# Designing a minibinder against the protease Prp

A cysteine near the start of an alanine-rich helix marked one end of the binding site on the ribosomal processing cysteine protease Prp from a Clostridiales bacterium. The binder was an 81-residue helical miniprotein. All structures and effects on binding described here were computed, with each verdict reflecting how a model judged the interface rather than any measurement.

Target sequence: MIRVFVQYGQDGLIREFAVKGHAGHGEAGRDIVCAAVSAVAQTAVIGLTDVVGICPKMVQKDGLLHCILPDGMSEREQAMAGTVLRTMFAGLKSIKCGYPNLLSIVEREVD

Starting binder: GKRKKSLEEQLEILEKILRAMVEVAKEFAKTGDIEKAEKFAKKQAESMAKELGLDEDELEEVVSAMAKALKTAAKKFLKKQ

Co-folded model of the target and the binder:
């Protein structure tokens, strides 16, 4: 099971996401789908760092990619990062449509 | 790049890159063939560059970013170490 977590901020924009796949001796078909999901998430991270120019807090190990947007972003940076992450998430939902039993998506709002 | 793009232009480019990468990821999930996925990514990037009017340097950056993301993901999940 690939698990996708998304945390929204008070502005309705994604502030944090995580992607965790099965680490270890999974089936090749599942590993390929995990790699595909990870490639989309990695592209989003590259967009944040190399195009938006921000430095998110990152953990990448043991089949986990965890990304938290930094504090103090400008309005321009927030708009760009928001678009990057919203598009990434739409893409992950699209992949879930093709592999519904392999992806679990959880969204968390601000109270 | 060094070019001053408007916010709207930058957002369109980022959105298109990610949408192209989703298509690459779907192709990779079907075939399991990273080399075919990389060739498909280059094709998607070329189409996007033509649509958006990107120059050769910008196209090369997009291709490199997509290939890097794909190779990083493949290393993590296909080798599982």
């Amino acid at each position: 099971m690939i698990r996708v977590f998304v945390q929204y901020g008070q502005d309705g924009l994604i502030r944090e996401f995580a992607v965790k796949g099965h680490a270890g001796h999974g089936e090749a078909g599942r590993d390929i789908v995990c790699a595909a999901v990870s490639a989309v998430a990695q592209t989003a991270v590259i967009g944040l760092t190399d195009v938006v120019g921000i430095c998110p807090k990152m953990v990448q190990k043991d089949g986990l990619l965890h990304c938290i947007l930094p504090d103090g972003m400008s309005e321009r940076e927030q708009a760009m990062a928001g678009t990057v992450l919203r598009t990434m998430f739409a893409g992950l939902k699209s992949i879930k449509c093709g592999y519904p039993n392999l992806l679990s998506i959880v969204e968390r709002e601000v109270d | 790049g060094k070019r001053k793009k408007s916010l709207e232009e930058q957002l369109e480019i980022l959105e298109k890159i990610l949408r192209a990468m989703v298509e690459v990821a779907k192709e990779f999930a079907k075939t399991g063939d990273i080399e075919k996925a990389e060739k498909f990514a280059k094709k998607q990037a070329e189409s996007m560059a033509k649509e958006l009017g990107l120059d050769e340097d910008e196209l090369e950056e997009v291709v490199s970013a997509m290939a890097k993301a794909l190779k990083t993901a493949a290393k993590k999940f296909l080798k599982k170490q």

Binder helix 1 ran from target R76 and M80, past T43, to A36 and Y99. Helix 3 lay against target C34, A35, S38, A39 and Q42. Each mutant of the binder was compared with the parent sequence, meaning the best design at that point.

## Helix 1 near Y99 and helix 3 near S38

A to W at position 29 came out far behind in the prediction. The alanine, late in helix 1, had rested against target Y99, and with tryptophan the binder could not be placed reliably. The indole ring probably needed more room than was available.

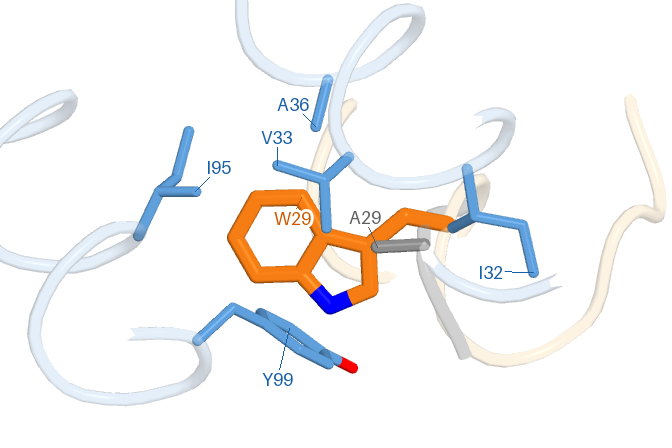
A to W at position 29 near target I32, A36 and Y99, with the old side chain gray, the new one orange and target residues blue. Each close-up shows one of several predicted models, with close polar atoms joined by dashes; the text goes by what most predictions agree on, which may be fewer bonds.

A to V at position 29 gave a poorer predicted binder. It too lacked a dependable pose, though the setback was smaller, suggesting that even modest bulk fitted badly beside target Y99.

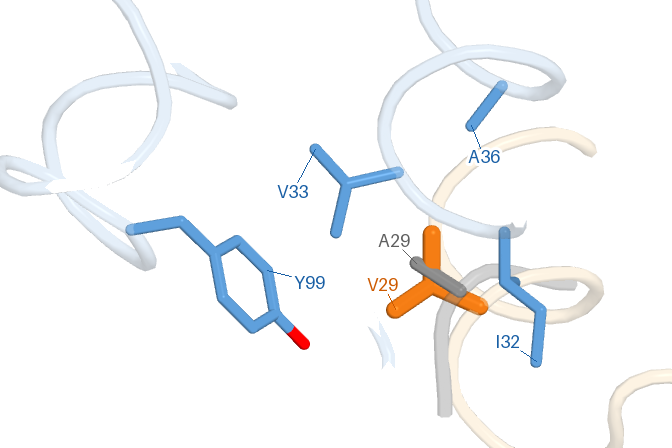
A to V at position 29, with target I32, V33, A36 and Y99.

The mutant combining K to R at position 26 and A to D at position 73 fell far behind in the prediction. Binder K26 had hydrogen-bonded to target S94 and touched I95, while binder A73 had nestled against target A35, S38 and A39. No convincing complex emerged. Burying a carboxylate was a plausible cause, but the mutations were not tested separately.

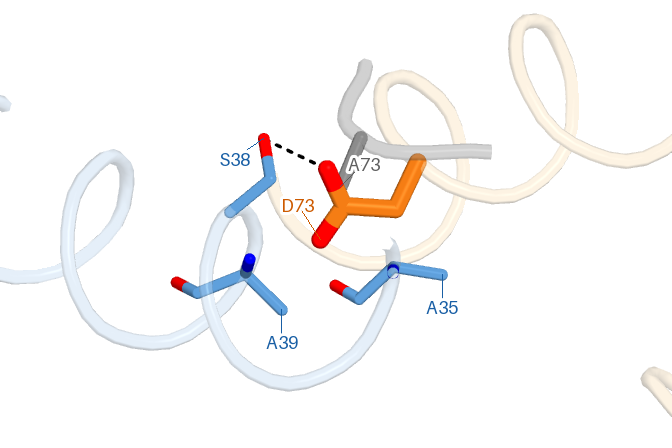
A to D at position 73, with target A35, S38 and A39.

## The M80 patch and the C34 region

Q to M at position 10 produced a far better predicted binder and became the parent sequence. The glutamine, early in helix 1, had hydrogen-bonded to target R76, whereas methionine lay against M80. Binder L11 shifted from target T83 to A79, and binder L18 lost target V84. Nonpolar packing here was apparently worth more than the hydrogen bond.

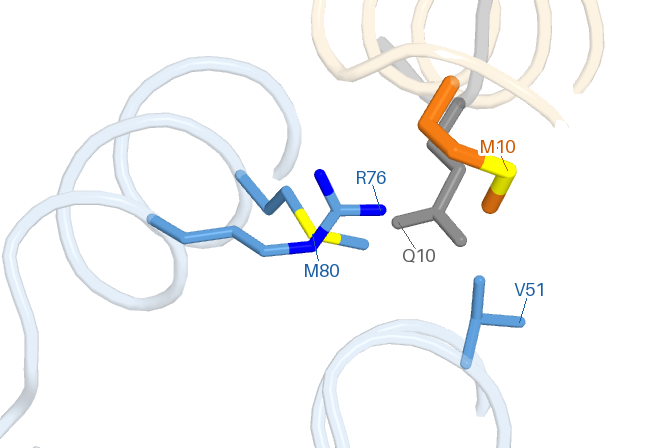
Q to M at position 10, with target V51, R76 and M80.

F to Y at position 77 left the prediction about level and was not kept. The ring on helix 3 still met target C34, A35 and S38. It gained a hydrogen bond to the G63 backbone but gave up packing with G21 and A23, changes that may have cancelled out. Elsewhere, binder A65 reached target I46.

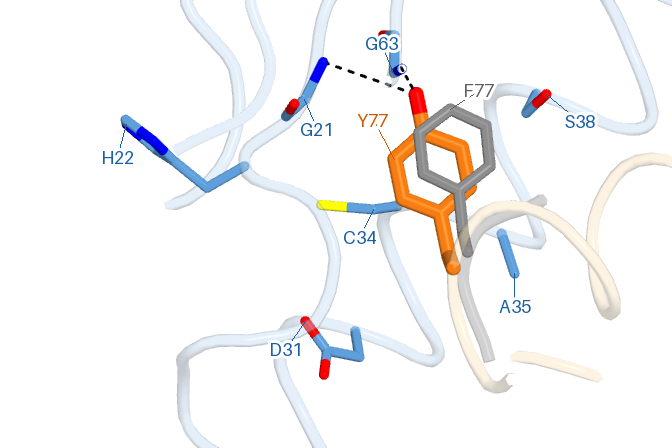
F to Y at position 77, with target C34, A35, S38 and G63.

## Along helix 1

Together, M to Q at position 21 and V to T at position 22 came out ahead in the prediction, and both were carried forward. Methionine had touched target A39 and T43; glutamine stayed against T43 and hydrogen-bonded to it. Threonine kept valine's contact with target G91 but lost V40. A polar partner for T43 may have helped, although the gain belonged to the pair.

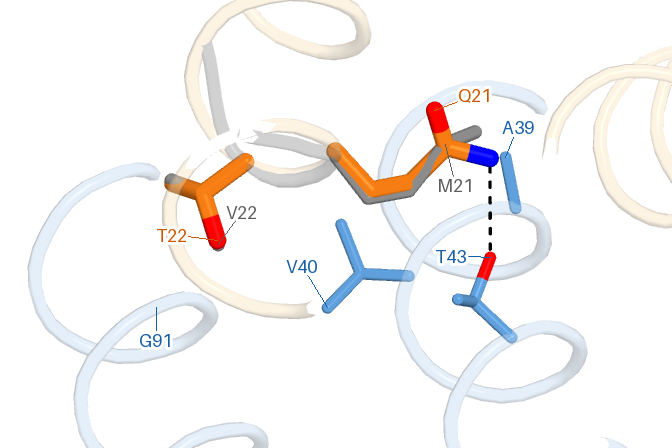
M to Q at position 21 and V to T at position 22, with target A39, V40, T43 and G91.

R to M at position 19 made no real difference to predicted binding, so arginine stayed. Both side chains only grazed target T87, which probably made the charge unimportant.

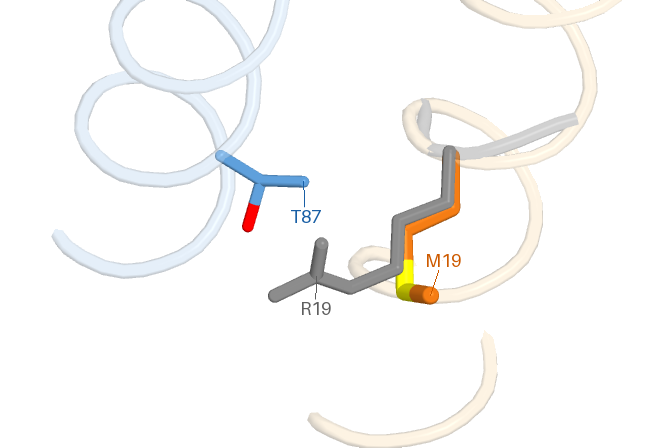
R to M at position 19, beside target T87.

L to E at position 7 with A to T at position 25 made a much poorer predicted binder. Leucine had covered target R76, A79 and M80, and alanine had faced target A36. The mutant had no trustworthy pose. Lost nonpolar packing, crowding by the branched threonine, or both could have been responsible.

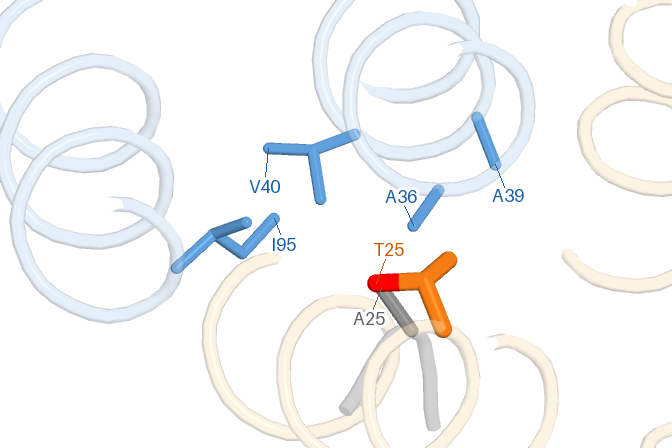
A to T at position 25, with target A36, A39, V40 and I95.

L to F at position 18 plus A to P at position 45 also landed far behind in the prediction, without a settled binding mode. Binder L18 had fitted among target T43, A44, T87 and M88, where a rigid ring might have been too large. Binder A45 had no lasting target contact, but proline could have disrupted helix 2 and the fold.

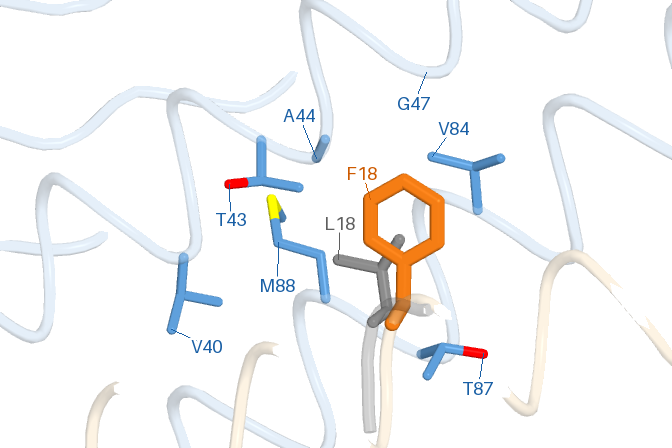
L to F at position 18, with target T43, A44, T87 and M88.

## Helix 3 and the terminal loops

With A to H at position 73 and K to N at position 80, the design became a far poorer predicted binder. Histidine kept target S38 and hydrogen-bonded to Q60, but lost A35 and A39. In the binder's tail, lysine had touched target G24, while asparagine merely brushed D62 and G63. Binder T72 lost target Q42 and binder L78 lost target I32, as though the end of helix 3 had been displaced.

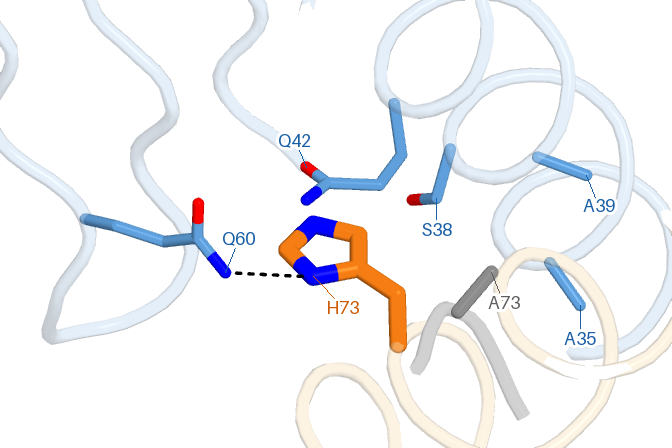
A to H at position 73, with target A35, S38, A39 and Q60.

The prediction put K to L at position 5 with L to E at position 7 far behind the parent sequence. The backbone hydrogen bond from position 5 to target R76 disappeared, and glutamate retained R76 but not A79 or M80. Contacts shifted along helix 1, with binder L14 also losing target M80. Both mutants containing E7 fared badly, hinting that this patch needed a nonpolar partner, though neither isolated the mutation.

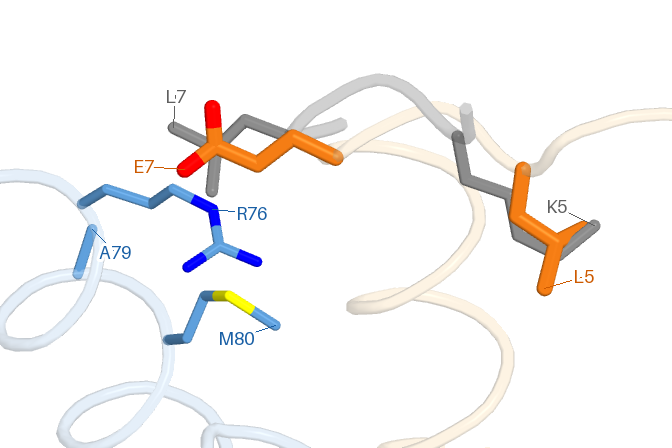
K to L at position 5 and L to E at position 7, with target R76, A79 and M80.

K to Q at position 4 and A to F at position 69 together yielded a much poorer predicted binder. Neither residue at position 4 engaged the target steadily. Alanine had sat against target Q42 and T43, whereas phenylalanine met T43 and I46. Binder L7, K26 and F28 lost packing with target R76, S94 and A36, respectively, so the ring may have tilted the whole binder.

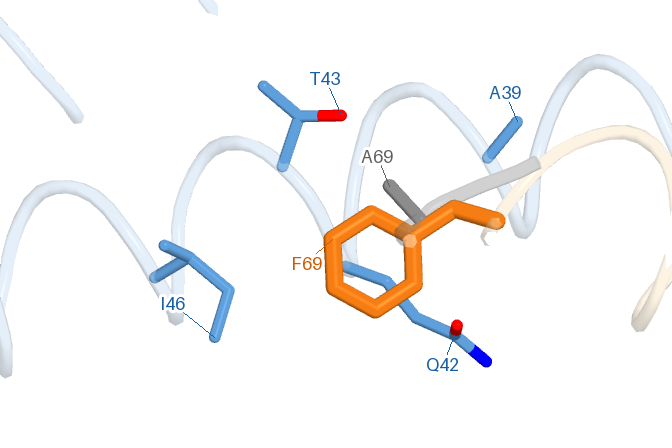
A to F at position 69, with target A39, Q42, T43 and I46.

## Around target A36 and C34

A to V at position 25 came out far behind in the prediction. Valine kept alanine's contact with target A36 and added V40, but binder F28 lost target A35 and A36, and binder T72 lost target Q42. The branched side chain seemed to act as a wedge, gaining a local contact at the expense of others.

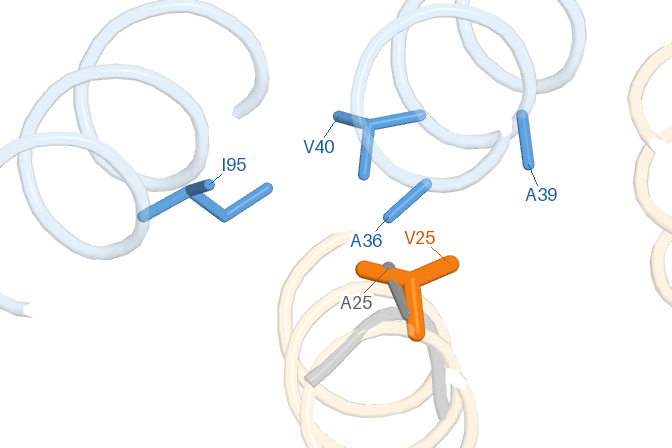
A to V at position 25, with target A36, A39, V40 and I95.

F to W at position 77 roughly tied with the parent sequence in the prediction and was not adopted. Tryptophan preserved the contacts with target G21, A23, C34, A35 and S38 and also reached G63. This region appeared to accept all the aromatic rings tried about equally.

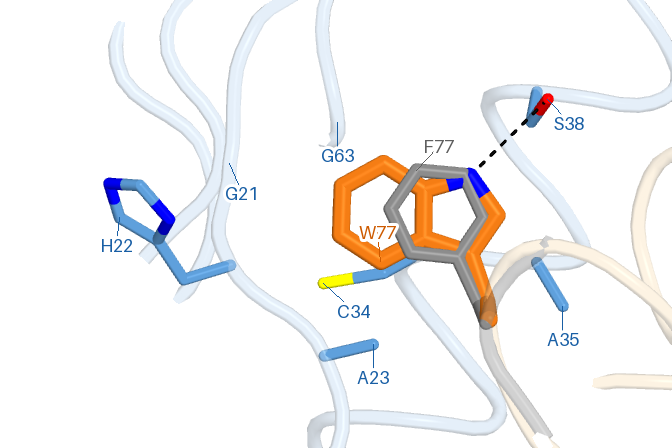
F to W at position 77, with target G21, A23, C34 and G63.

## The edges at T83, I46 and Y99

L to E at position 11 with A to I at position 65 gave a better predicted binder, which became the parent sequence. Glutamate retained leucine's packing against target A79 and M80, and added packing and a hydrogen bond with T83. On helix 3, isoleucine settled against target I46, which alanine had scarcely reached. The polar bond, the added nonpolar contact, or both could have supplied the gain.

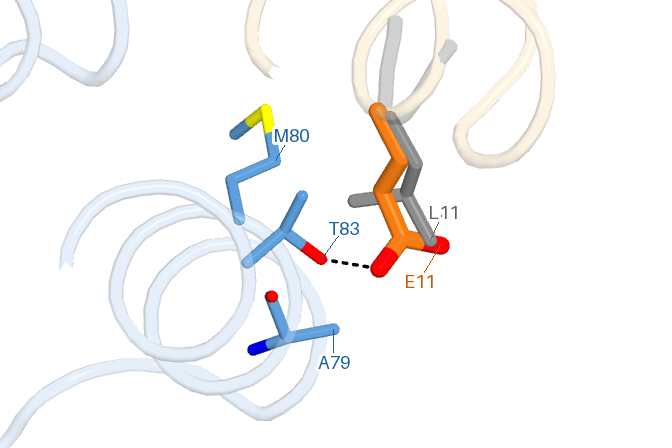
L to E at position 11, with target A79, M80 and T83.

Predicted binding was essentially unchanged by K to R at position 30, and lysine was retained. The mutation conserved the charge, and neither residue did more than skim target Y99.

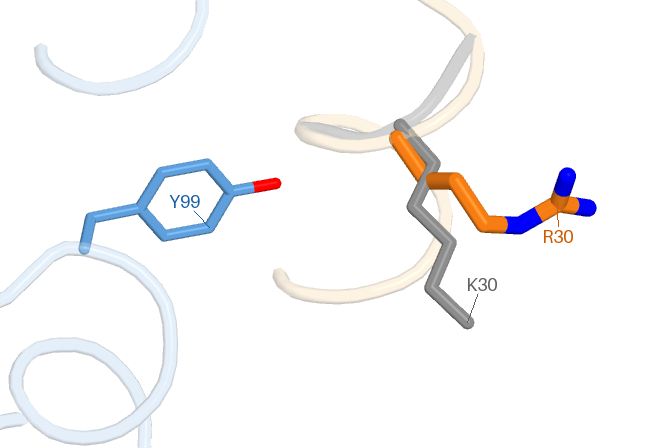
K to R at position 30, beside target Y99.

## The middle of the interface

L to K at position 18 made a far poorer predicted binder. Leucine had been lodged among target T43, A44, T87 and M88, and the lysine mutant found no reliable placement. The likely cost was burying a charge in largely nonpolar surroundings.

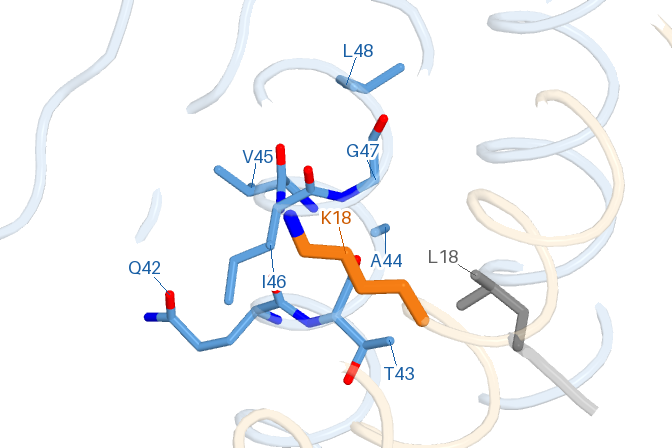
L to K at position 18, laid onto the pose of the parent sequence, with target T43, A44 and G47.

T to R at position 22 with L to A at position 70 dropped far behind in the prediction, leaving the pose uncertain. Threonine had lain against target G91, where a long, charged arginine may not have fitted. Binder L70 had hardly contacted target A39, but shortening it could have loosened the binder's own core.

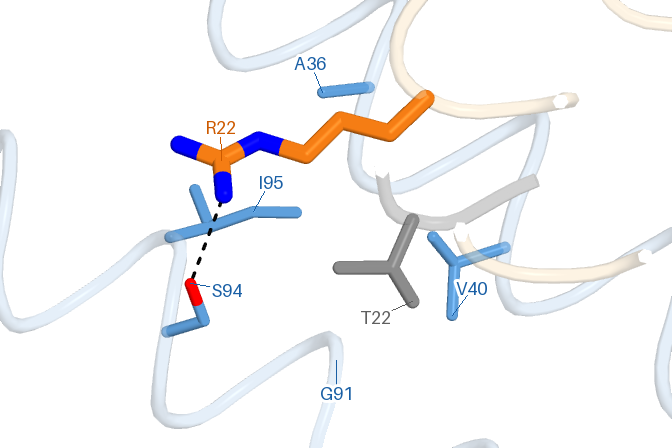
T to R at position 22, with target V40, G91, S94 and I95.

K to R at position 68 with A to G at position 69 came out about even in the prediction, and neither was kept. Arginine maintained lysine's contact with target I46 and formed a salt bridge with D50. Glycine made only glancing contacts where alanine had packed against target Q42 and T43, so a gain and a loss may have offset each other.

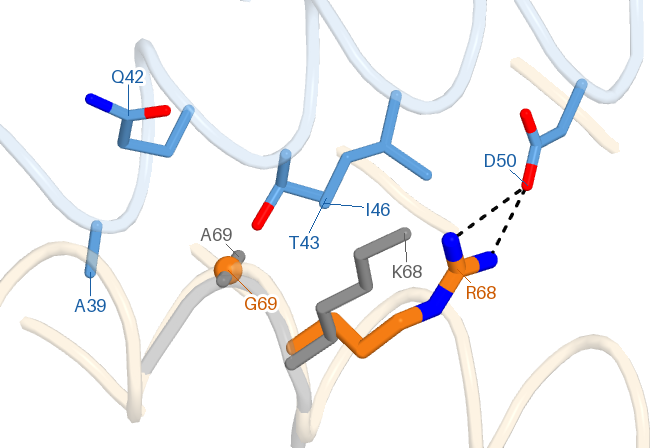
K to R at position 68 and A to G at position 69, with target Q42, T43, I46 and D50.

## The whole interface

The best design overall was: GKRKKSLEEMEEILEKILRAQTEVAKEFAKTGDIEKAEKFAKKQAESMAKELGLDEDELEEVVSIMAKALKTAAKKFLKKQ

It carried Q to M at position 10, L to E at position 11, M to Q at position 21, V to T at position 22 and A to I at position 65. It was a far better predicted binder than the starting design, with a confidently modelled interface.

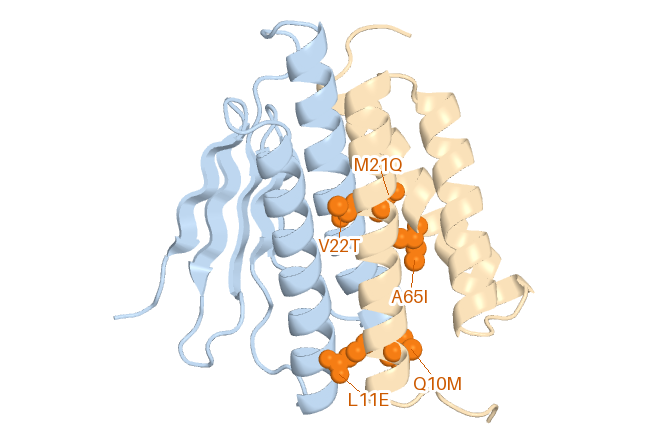
The final complex, with the target pale blue, the binder pale orange and side chains that differ from the start as orange spheres.

The predictions favored nonpolar side chains at binder L7, M10 and L14 around target M80, leucine at position 18 in the middle, and an aromatic ring at position 77 beside target C34. Binder E11 and Q21 supplied hydrogen bonds to target T83 and T43, and binder I65 covered target I46, although each arrived as part of a pair. Binder K26 and K76 added hydrogen bonds to target S94 and Q60, while positions 19 and 30 were indifferent to the mutations tried.

Where the helices approached closely, the predictions favored small residues. Alanine was preferred at binder positions 25 and 29, and paired mutations suggested a similar size limit at 69 and 73. The changes to avoid were added bulk at those positions, a charge at 18 and, less certainly, a charge at 7 or 22 or a proline in helix 2.